Minibinder mutants against a Pseudomonadota acetyltransferase

Target, an acetyltransferase from Pseudomonadota: MYRLCYDDLYALSEKDPAGRQDLNYIAITYSSYFAVLSYRISHFLYNKGLFIDAKIISENAKIKTGIEIHPAAIIGKRFVIDHGTGTVIGETSIIGEDCYILQSVIIGASGIANNPIGKRHPVIGNNVEIGAFVNLLGNIKIGNNVKISPRVTITKSVPDNFIVTKKTEIEIVKEIRS

Starting binder: MSKVEKKEERFARLTVRLSRKGGGSVSTDIKTRILFAAIVLNMPDDDDDDDNEEFNAAMEALEDFVDEVEEASDD

Computed backbone of the complex, before any changes:
């Protein structure tokens, strides 16, 4: 547990220029790190069968950070959430190593209600980058080294080494003149 | 259970106690993060790291803080 917590902190320091590799500054001031740290502690208790204690930690972190990570989720080393507000990681999620996730990302089941009890959340590989406001829905597989552009909704599996984007329509109306 | 795992369980139990009190001021939240940072940055390397003064001091400081928060809430 401790090594996971340290490695998550170090990975965040390497990936966020604003933190300037100051581990103490990041650990104290980044709510995104506090959410991941809280998850590591809650998952430790969850694996000991202490489900209520684990959930108390995760709910406290959710209230303080706006980030919801279920204690049962299985998340690999060097996990980084950037910004993070509104991100939800569901109970049966499996996430590999070196993943980077922005704010308002939903890792969820395919239905709104009456989802199956068992495995219903995505399986995400290693070295995946997930842009803001992405929805990953259902028991799908996201391959290794995938990059997902912001605001994409994905309900089907994605192979290794793909970039997932969304077509964007942009209307350039007029130049602002001084 | 290993010495490292016992220290991890102590940390986790202190975190539960702190989380059960809910609410709090901005200063209480900052102090929590300062104490958690001290624990994470001074993590034990192996089971024979009982003389890690920085880690032991951080754990004692966290326990004292949790006791303080609990006493304040009970009043």
């Amino acid at each position: 547990m401790y090594r996971l917590c340290y490695d998550d902190l170090y990975a965040l320091s390497e990936k966020d220029p604003a933190g300037r590799q100051d581990l103490n500054y990041i650990a104290i001031t980044y709510s995104s790190y506090f959410a991941v740290l809280s998850y590591r502690i809650s998952h430790f208790l969850y694996n000991k069968g202490l489900f209520i204690d684990a959930k108390i930690i995760s709910e406290n972190a959710k209230i303080k950070t706006g980030i919801e990570i279920h204690p049962a989720a299985i998340i690999g080393k060097r996990f980084v959430i950037d910004h993070g507000t509104g991100t939800v990681i569901g109970e049966t999620s499996i996430i590999g190593e070196d993943c980077y996730i922005l704010q308002s990302v939903i890792i969820g089941a395919s239905g709104i209600a009456n989802n199956p009890i068992g495995k219903r959340h995505p399986v995400i590989g290693n070295n995946v980058e997930i842009g803001a406001f992405v929805n990953l829905l259902g028991n799908i597989k996201i391959g290794n080294n995938v990059k997902i552009s912001p605001r994409v909704t994905i309900t089907k599996s994605v192979p290794d080494n793909f970039i997932v984007t969304k077509k964007t329509e942009i209307e350039i109306v007029k130049e602002i003149r001084s | 259970m290993s010495k490292v795992e016992k220290k991890e369980e102590r940390f986790a139990r202190l975190t539960v106690r702190l989380s059960r009190k809910g609410g709090g001021s901005v200063s209480t939240d900052i102090k929590t993060r300062i104490l958690f940072a001290a624990i994470v940055l001074n993590m034990p390397d192996d089971d024979d790291d009982d003389d890690n003064e920085e880690f032991n001091a951080a754990m004692e400081a966290l326990e004292d803080f949790v006791d303080e928060v609990e006493e304040a809430s009970d009043d």

Every structure and outcome below reflects a computer model's prediction of the interface, and none was measured at the bench.

1. When D29E + A37S + F55Y was introduced into the starting binder, predicted binding improved. Ala37 had only grazed the target, whereas Ser37 hydrogen-bonded to target Asn24. Tyr55 kept the packing against target Tyr2 and added a hydrogen bond, and Glu29 preserved the salt bridge to target Lys64. The new hydroxyls probably helped by reaching polar partners with little extra bulk. This mutant became the working design.

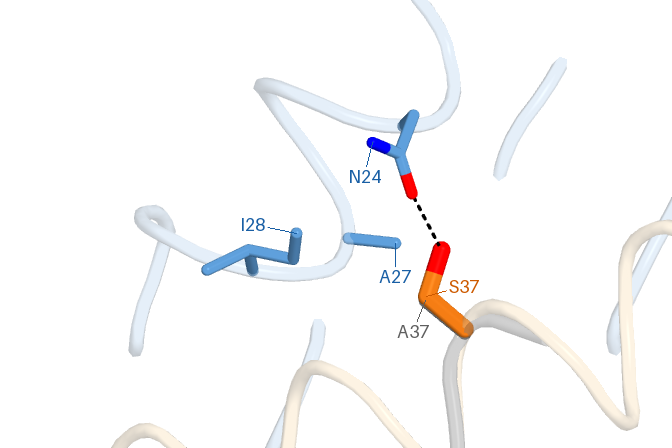
A37S beside target Asn24, Ala27 and Ile28, with the old side chain gray, the new one orange and target residues blue. Each close-up shows one of several predicted models, with close polar atoms joined by dashes; the text goes by what most predictions agree on, which may be fewer bonds.

2. Predicted binding by the E8Y + T15V + S19G mutant trailed that of the working design by far. In helix 1, Glu8 had hydrogen-bonded to the backbone of target Met1 and Tyr2; Tyr8 gave up those bonds for one to the backbone of target Arg40. Gly19 lost serine's packing on target Ile56 and Ile57, while Val15 kept threonine's contacts. The losses at 8 and 19 were the likelier causes.

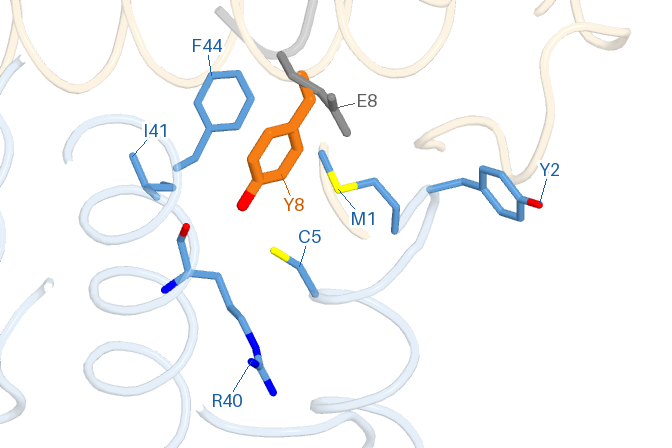
E8Y with target Met1, Tyr2, Cys5, Arg40, Ile41 and Phe44.

3. With F11R + E29K + R33A in place, the binder appeared in the model to underperform the working design badly. No reliable pose emerged, so only the old contacts offered clues. Arg11 put a charge where phenylalanine had lain against target Tyr2 and Ile41, and Lys29 replaced the partner of target Lys64 with a like charge. Ala33 removed a long side chain that had reached target Ile28, Ser31 and Phe34.

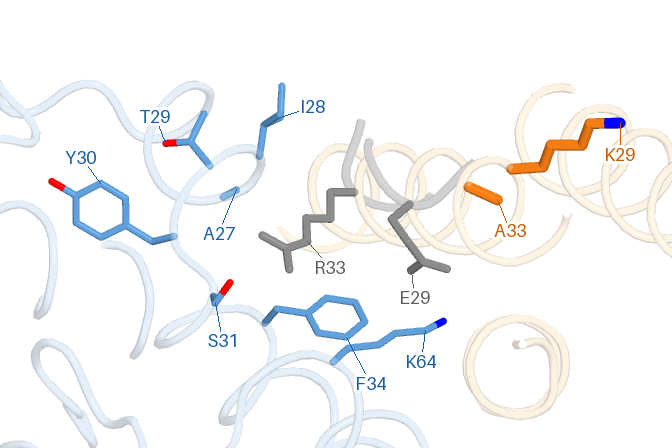
R33A and E29K, overlaid on the working design's pose, with target Ala27 through Ser31, Phe34 and Lys64.

4. When V16W + F36A + M59L was introduced, predicted binding declined sharply. Phe36 in helix 2 had rested on target Phe34 and Leu37, and alanine scarcely reached the leucine. Trp16 added contact with target Ile56, but binder Arg20 lost that contact and its salt bridge to target Asp53, perhaps crowded out by the indole. Position 59 had been peripheral.

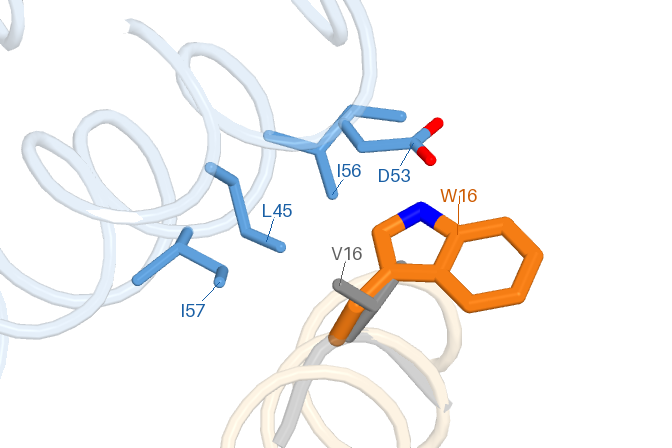
V16W with target Leu45, Asp53, Ile56 and Ile57.

5. Predicted binding by the E9L + T15V + G23M mutant surpassed that of the working design. Leu9 still touched target Phe44, and Val15 target Ile41 and Ile57, but both now offered nonpolar side chains to nonpolar partners. Loop residue Met23 packed against target Lys64, which glycine had only brushed. Better hydrophobic matching was a plausible explanation, though no replacement could be credited alone. This became the working design.

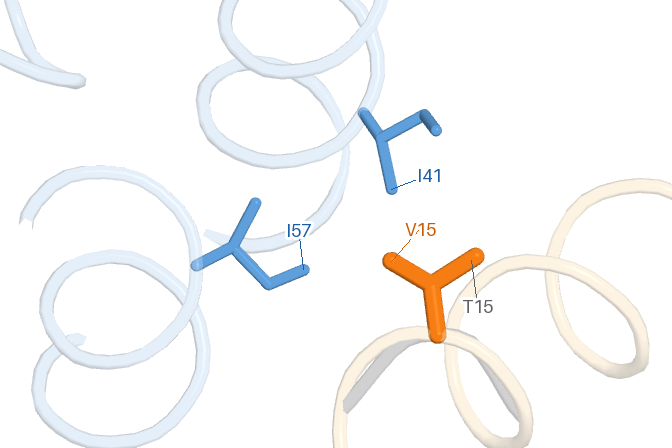
T15V with target Ile41 and Ile57.

6. With K7F + E8F + F36V in place, the binder was predicted to underperform the working design. Phe8 packed more widely than glutamate but could not hydrogen-bond to the target's N-terminal backbone. Phe7 lost the main-chain bond that Lys7 had made to target Tyr2, and Val36 fell short of target Phe34. The added aromatic surface apparently did not repay these losses.

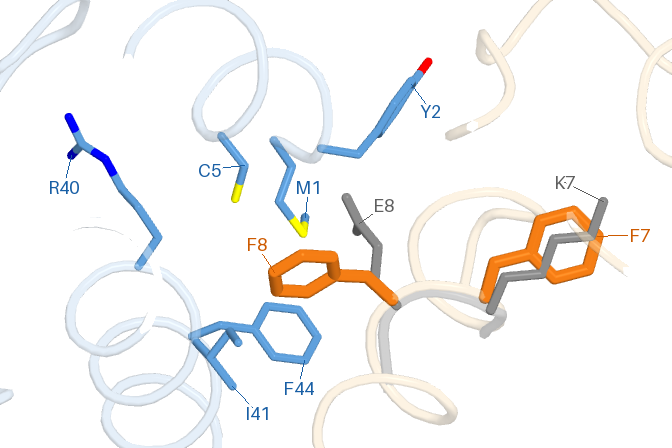
E8F and K7F with target Met1, Tyr2, Cys5, Arg40, Ile41 and Phe44.

7. When V16A + I34E + M43A was introduced, predicted binding held steady. Ala16 still met target Asp53 and Ile57, and Glu34 still lay against target Ile28. Ala43 kept target Tyr2 but released Arg3 and Tyr6, and binder Asp45 lost its salt bridge to that arginine. These loop contacts seemed dispensable. The working design was unchanged.

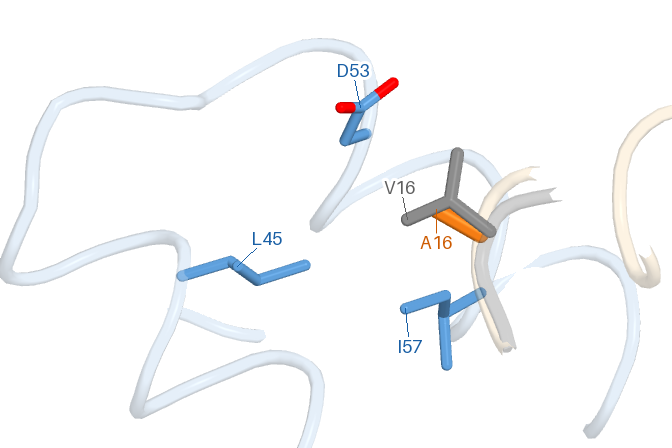
V16A with target Leu45, Asp53 and Ile57.

8. Predicted binding by the M23L + V40I + D45E mutant resembled that of the working design. Leu23 kept the packing on target Lys64, and Glu45 the salt bridge to target Arg3. Ile40 added target Tyr2 and Leu37 to valine's contacts with Cys5 and Tyr6. These conservative replacements brought no clear gain and were not carried forward.

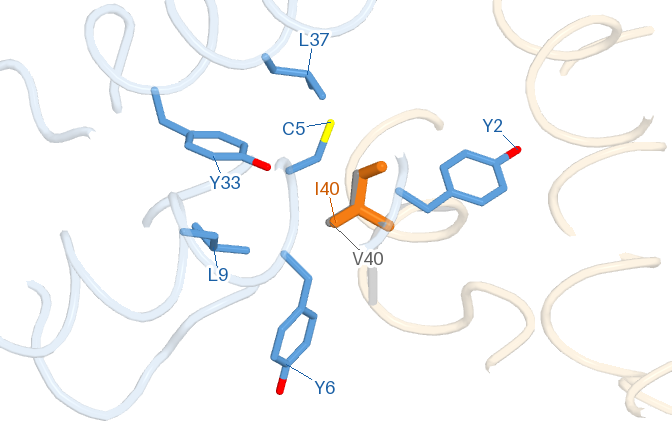
V40I with target Tyr2, Cys5, Tyr6, Leu9, Tyr33 and Leu37.

9. With F11M + F36T + P44A in place, the binder was predicted to fall far behind the working design. Met11 retained target Tyr2 and Ile41, but Thr36 lost Phe34 and hardly met Leu37, and Ala44 lost proline's contact with target Tyr2. Binder Ser37 also lost its bond to target Asn24. Every smaller residue tried at 36 had vacated the same hydrophobic patch, suggesting that the ring mattered.

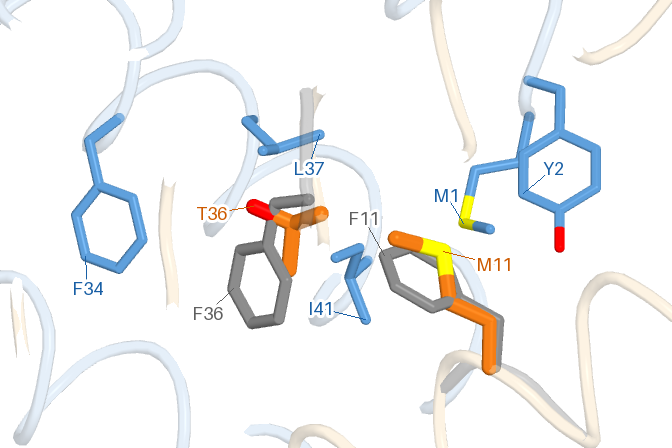
F11M and F36T with target Met1, Tyr2, Phe34, Leu37 and Ile41.

10. When S19A + G22A + M43V was introduced, predicted binding dropped steeply. Ala19 kept target Asn60 but lost Ile56 and Ile57. Ala22 made no lasting contact, and its neighbor Met23 left target Lys64, possibly because the loop needed glycine's flexibility. Val43 kept only target Tyr2, as the tolerated alanine had, which pointed more toward positions 19 and 22.

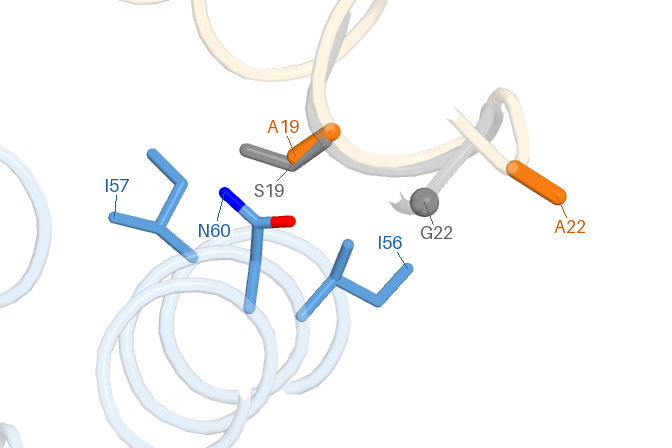
S19A and G22A with target Ile56, Ile57 and Asn60.

11. Predicted binding by the K7E + A12L + D45N mutant lagged far behind that of the working design. Glu7 lost the main-chain bond to target Tyr2. Leu12 traded target Leu45 for Met1 and Ile41, while binder Glu5 lost target Phe44 and its salt bridge to Lys48, suggesting that the added bulk shifted helix 1. Asn45 lost the bridge to target Arg3, a loss tolerated in mutant 7.

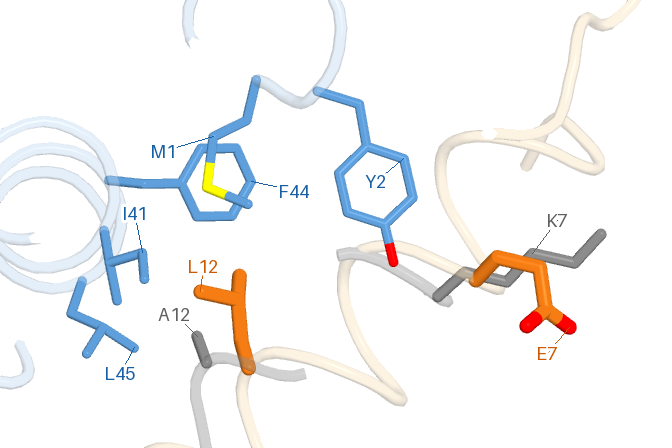
A12L and K7E with target Met1, Tyr2, Ile41, Phe44 and Leu45.

12. With V4I + R33I + M43E in place, the binder appeared in the model to be much weaker than the working design. Ile33 still packed on target Ile28 and Phe34 but lacked arginine's hydrogen bonds to Ser31 and the Ile28 backbone, so packing alone seemed insufficient there. Glu43 gained a salt bridge to target Arg3, and position 4 remained marginal. Elsewhere, binder Ser19 slipped off target Ile56 and Ile57.

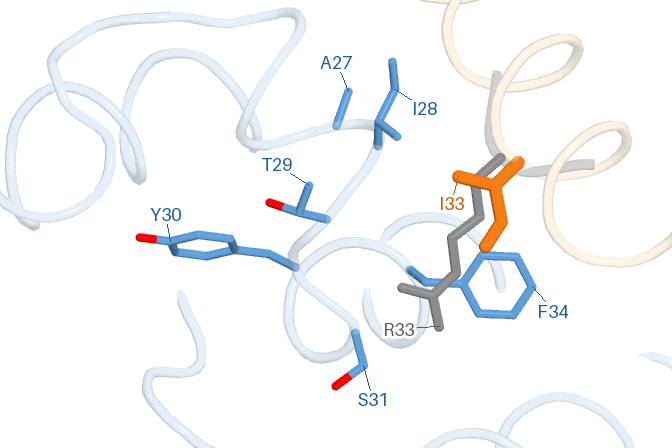
R33I with target Ala27 through Ser31 and Phe34.

13. When R13S + M43L + D45S was introduced, predicted binding stayed about level. Arg13 had only skimmed target Leu50 and Asp53, so serine had little to lose. Leu43 kept target Tyr2 and Arg3, while Ser45 gave up the salt bridge to Arg3, which again looked optional. The working design was retained.

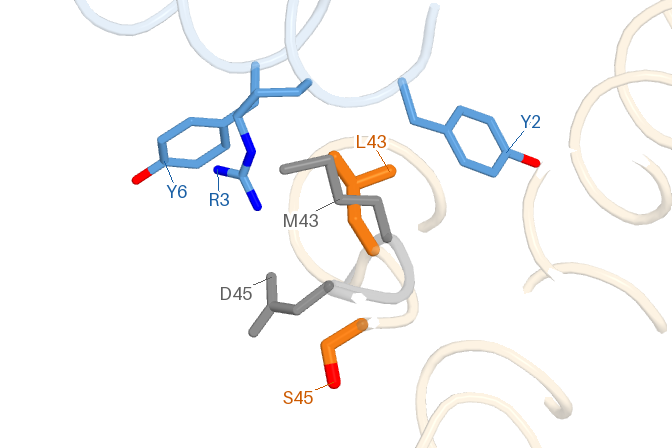
M43L and D45S with target Tyr2, Arg3 and Tyr6.

14. Predicted binding by the V40W + L41M + D45E mutant fell well short of that of the working design. Trp40 reached beyond target Cys5 and Tyr6 to Tyr2, Tyr33 and Leu37, yet binder Met41 and Ser37 both lost target Asn24. The indole may have wedged helix 2 away. Glu45 barely reached target Arg3, but had been tolerated in mutant 8.

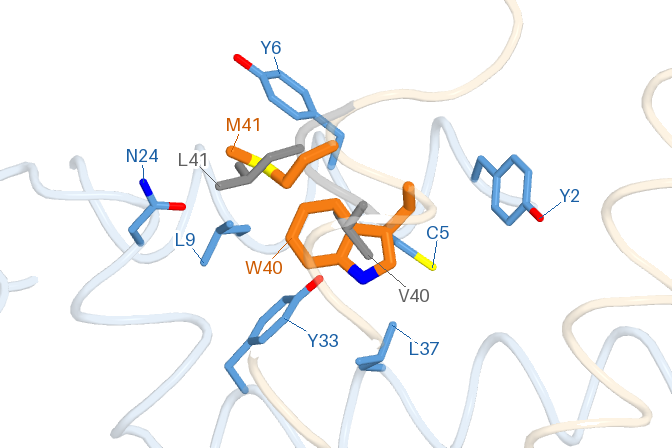
V40W and L41M with target Tyr2, Cys5, Tyr6, Leu9, Asn24, Tyr33 and Leu37.

15. With K7Y + E8D + E29P in place, the binder was predicted to underperform the working design by a wide margin. Tyr7 kept the main-chain bond to target Tyr2, but the shorter Asp8 bonded only to the Met1 backbone. Pro29 abandoned target Lys64, which instead hydrogen-bonded to the backbone of binder Gly22 and Ser25. That rearrangement apparently did not make up for the two glutamates.

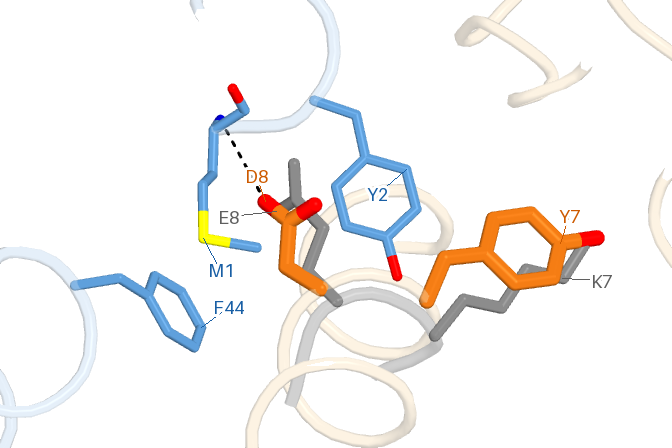
E8D and K7Y with target Met1, Tyr2 and Phe44.

16. When S19D + R33E + M43V was introduced, predicted binding declined. Glu33 formed a salt bridge with target Lys64 but lost Phe34 and arginine's hydrogen bonds. Asp19, like glycine and alanine before it, lost target Ile56 and Ile57, which are poor neighbors for a carboxylate. Val43 again kept only target Tyr2. The new ion pair seemed unable to offset these losses.

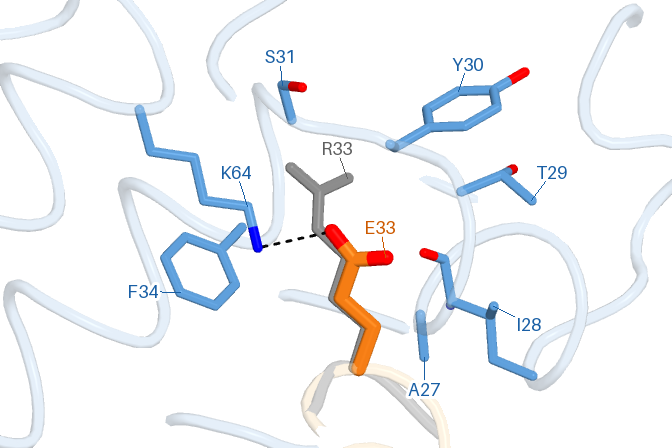
R33E with target Ala27 through Ser31, Phe34 and Lys64.

17. Predicted binding by the E29D + I34E + S37N mutant trailed that of the working design. Asp29 kept the salt bridge to target Lys64 but not the packing, and binder Met23 also left that lysine. Asn37 still bonded to target Asn24, although binder Leu41 lost contact with it. Glu34 stayed on target Ile28, as in mutant 7. These modest changes did not clearly explain the decline.

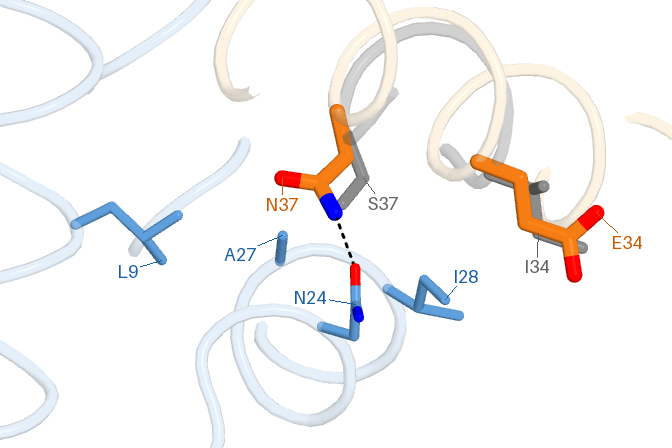
S37N and I34E with target Leu9, Asn24, Ala27 and Ile28.

The best design overall was mutant 5, carrying E9L + T15V + G23M + D29E + A37S + F55Y. It had a confidently modelled interface and far better predicted binding than the starting binder.

Final sequence: MSKVEKKELRFARLVVRLSRKGMGSVSTEIKTRILFSAIVLNMPDDDDDDDNEEYNAAMEALEDFVDEVEEASDD

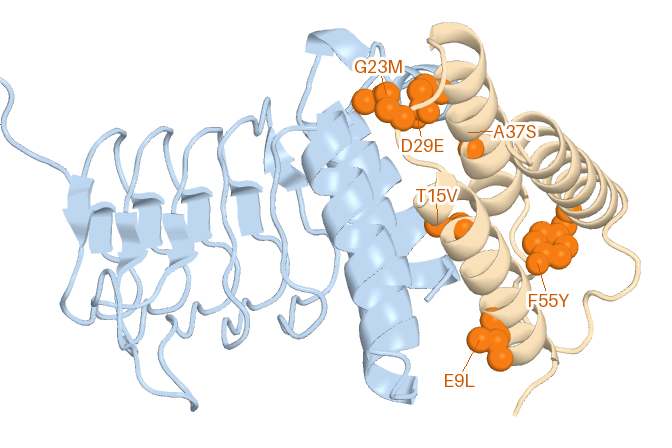
The whole final complex, with the target pale blue, the binder pale orange and side chains that differ from the start as orange spheres.

Because replacements came in groups, the preferences at individual positions remained inferences. In binder helix 1, the predictions favored Glu8 for bonding to the backbone of target Met1 and Tyr2, and nonpolar Leu9, Phe11 and Val15 along target Phe44, Ile41 and Ile57. They favored small side chains at 12 and 16, serine at 19, and Arg20 opposite target Asp53.

In helix 2, they favored Arg33 for both packing and hydrogen bonding around target Ile28 and Ser31, Phe36 over target Phe34 and Leu37, Ser37 beside target Asn24, and medium aliphatic residues at 40 and 41. Target Lys64 was best served by Glu29 with methionine or leucine at 23, and target Tyr2 was further held by binder Pro44 and Tyr55. Binder positions 13, 34, 43 and 45 tolerated some change.

The predictions argued against bulk at 12, 16 and 40, shrinking Phe36, replacing Glu8, Ser19 or Arg33, and removing the acid at 29. Wider contact did not itself help; the favored designs matched nonpolar surfaces while keeping their key hydrogen bonds.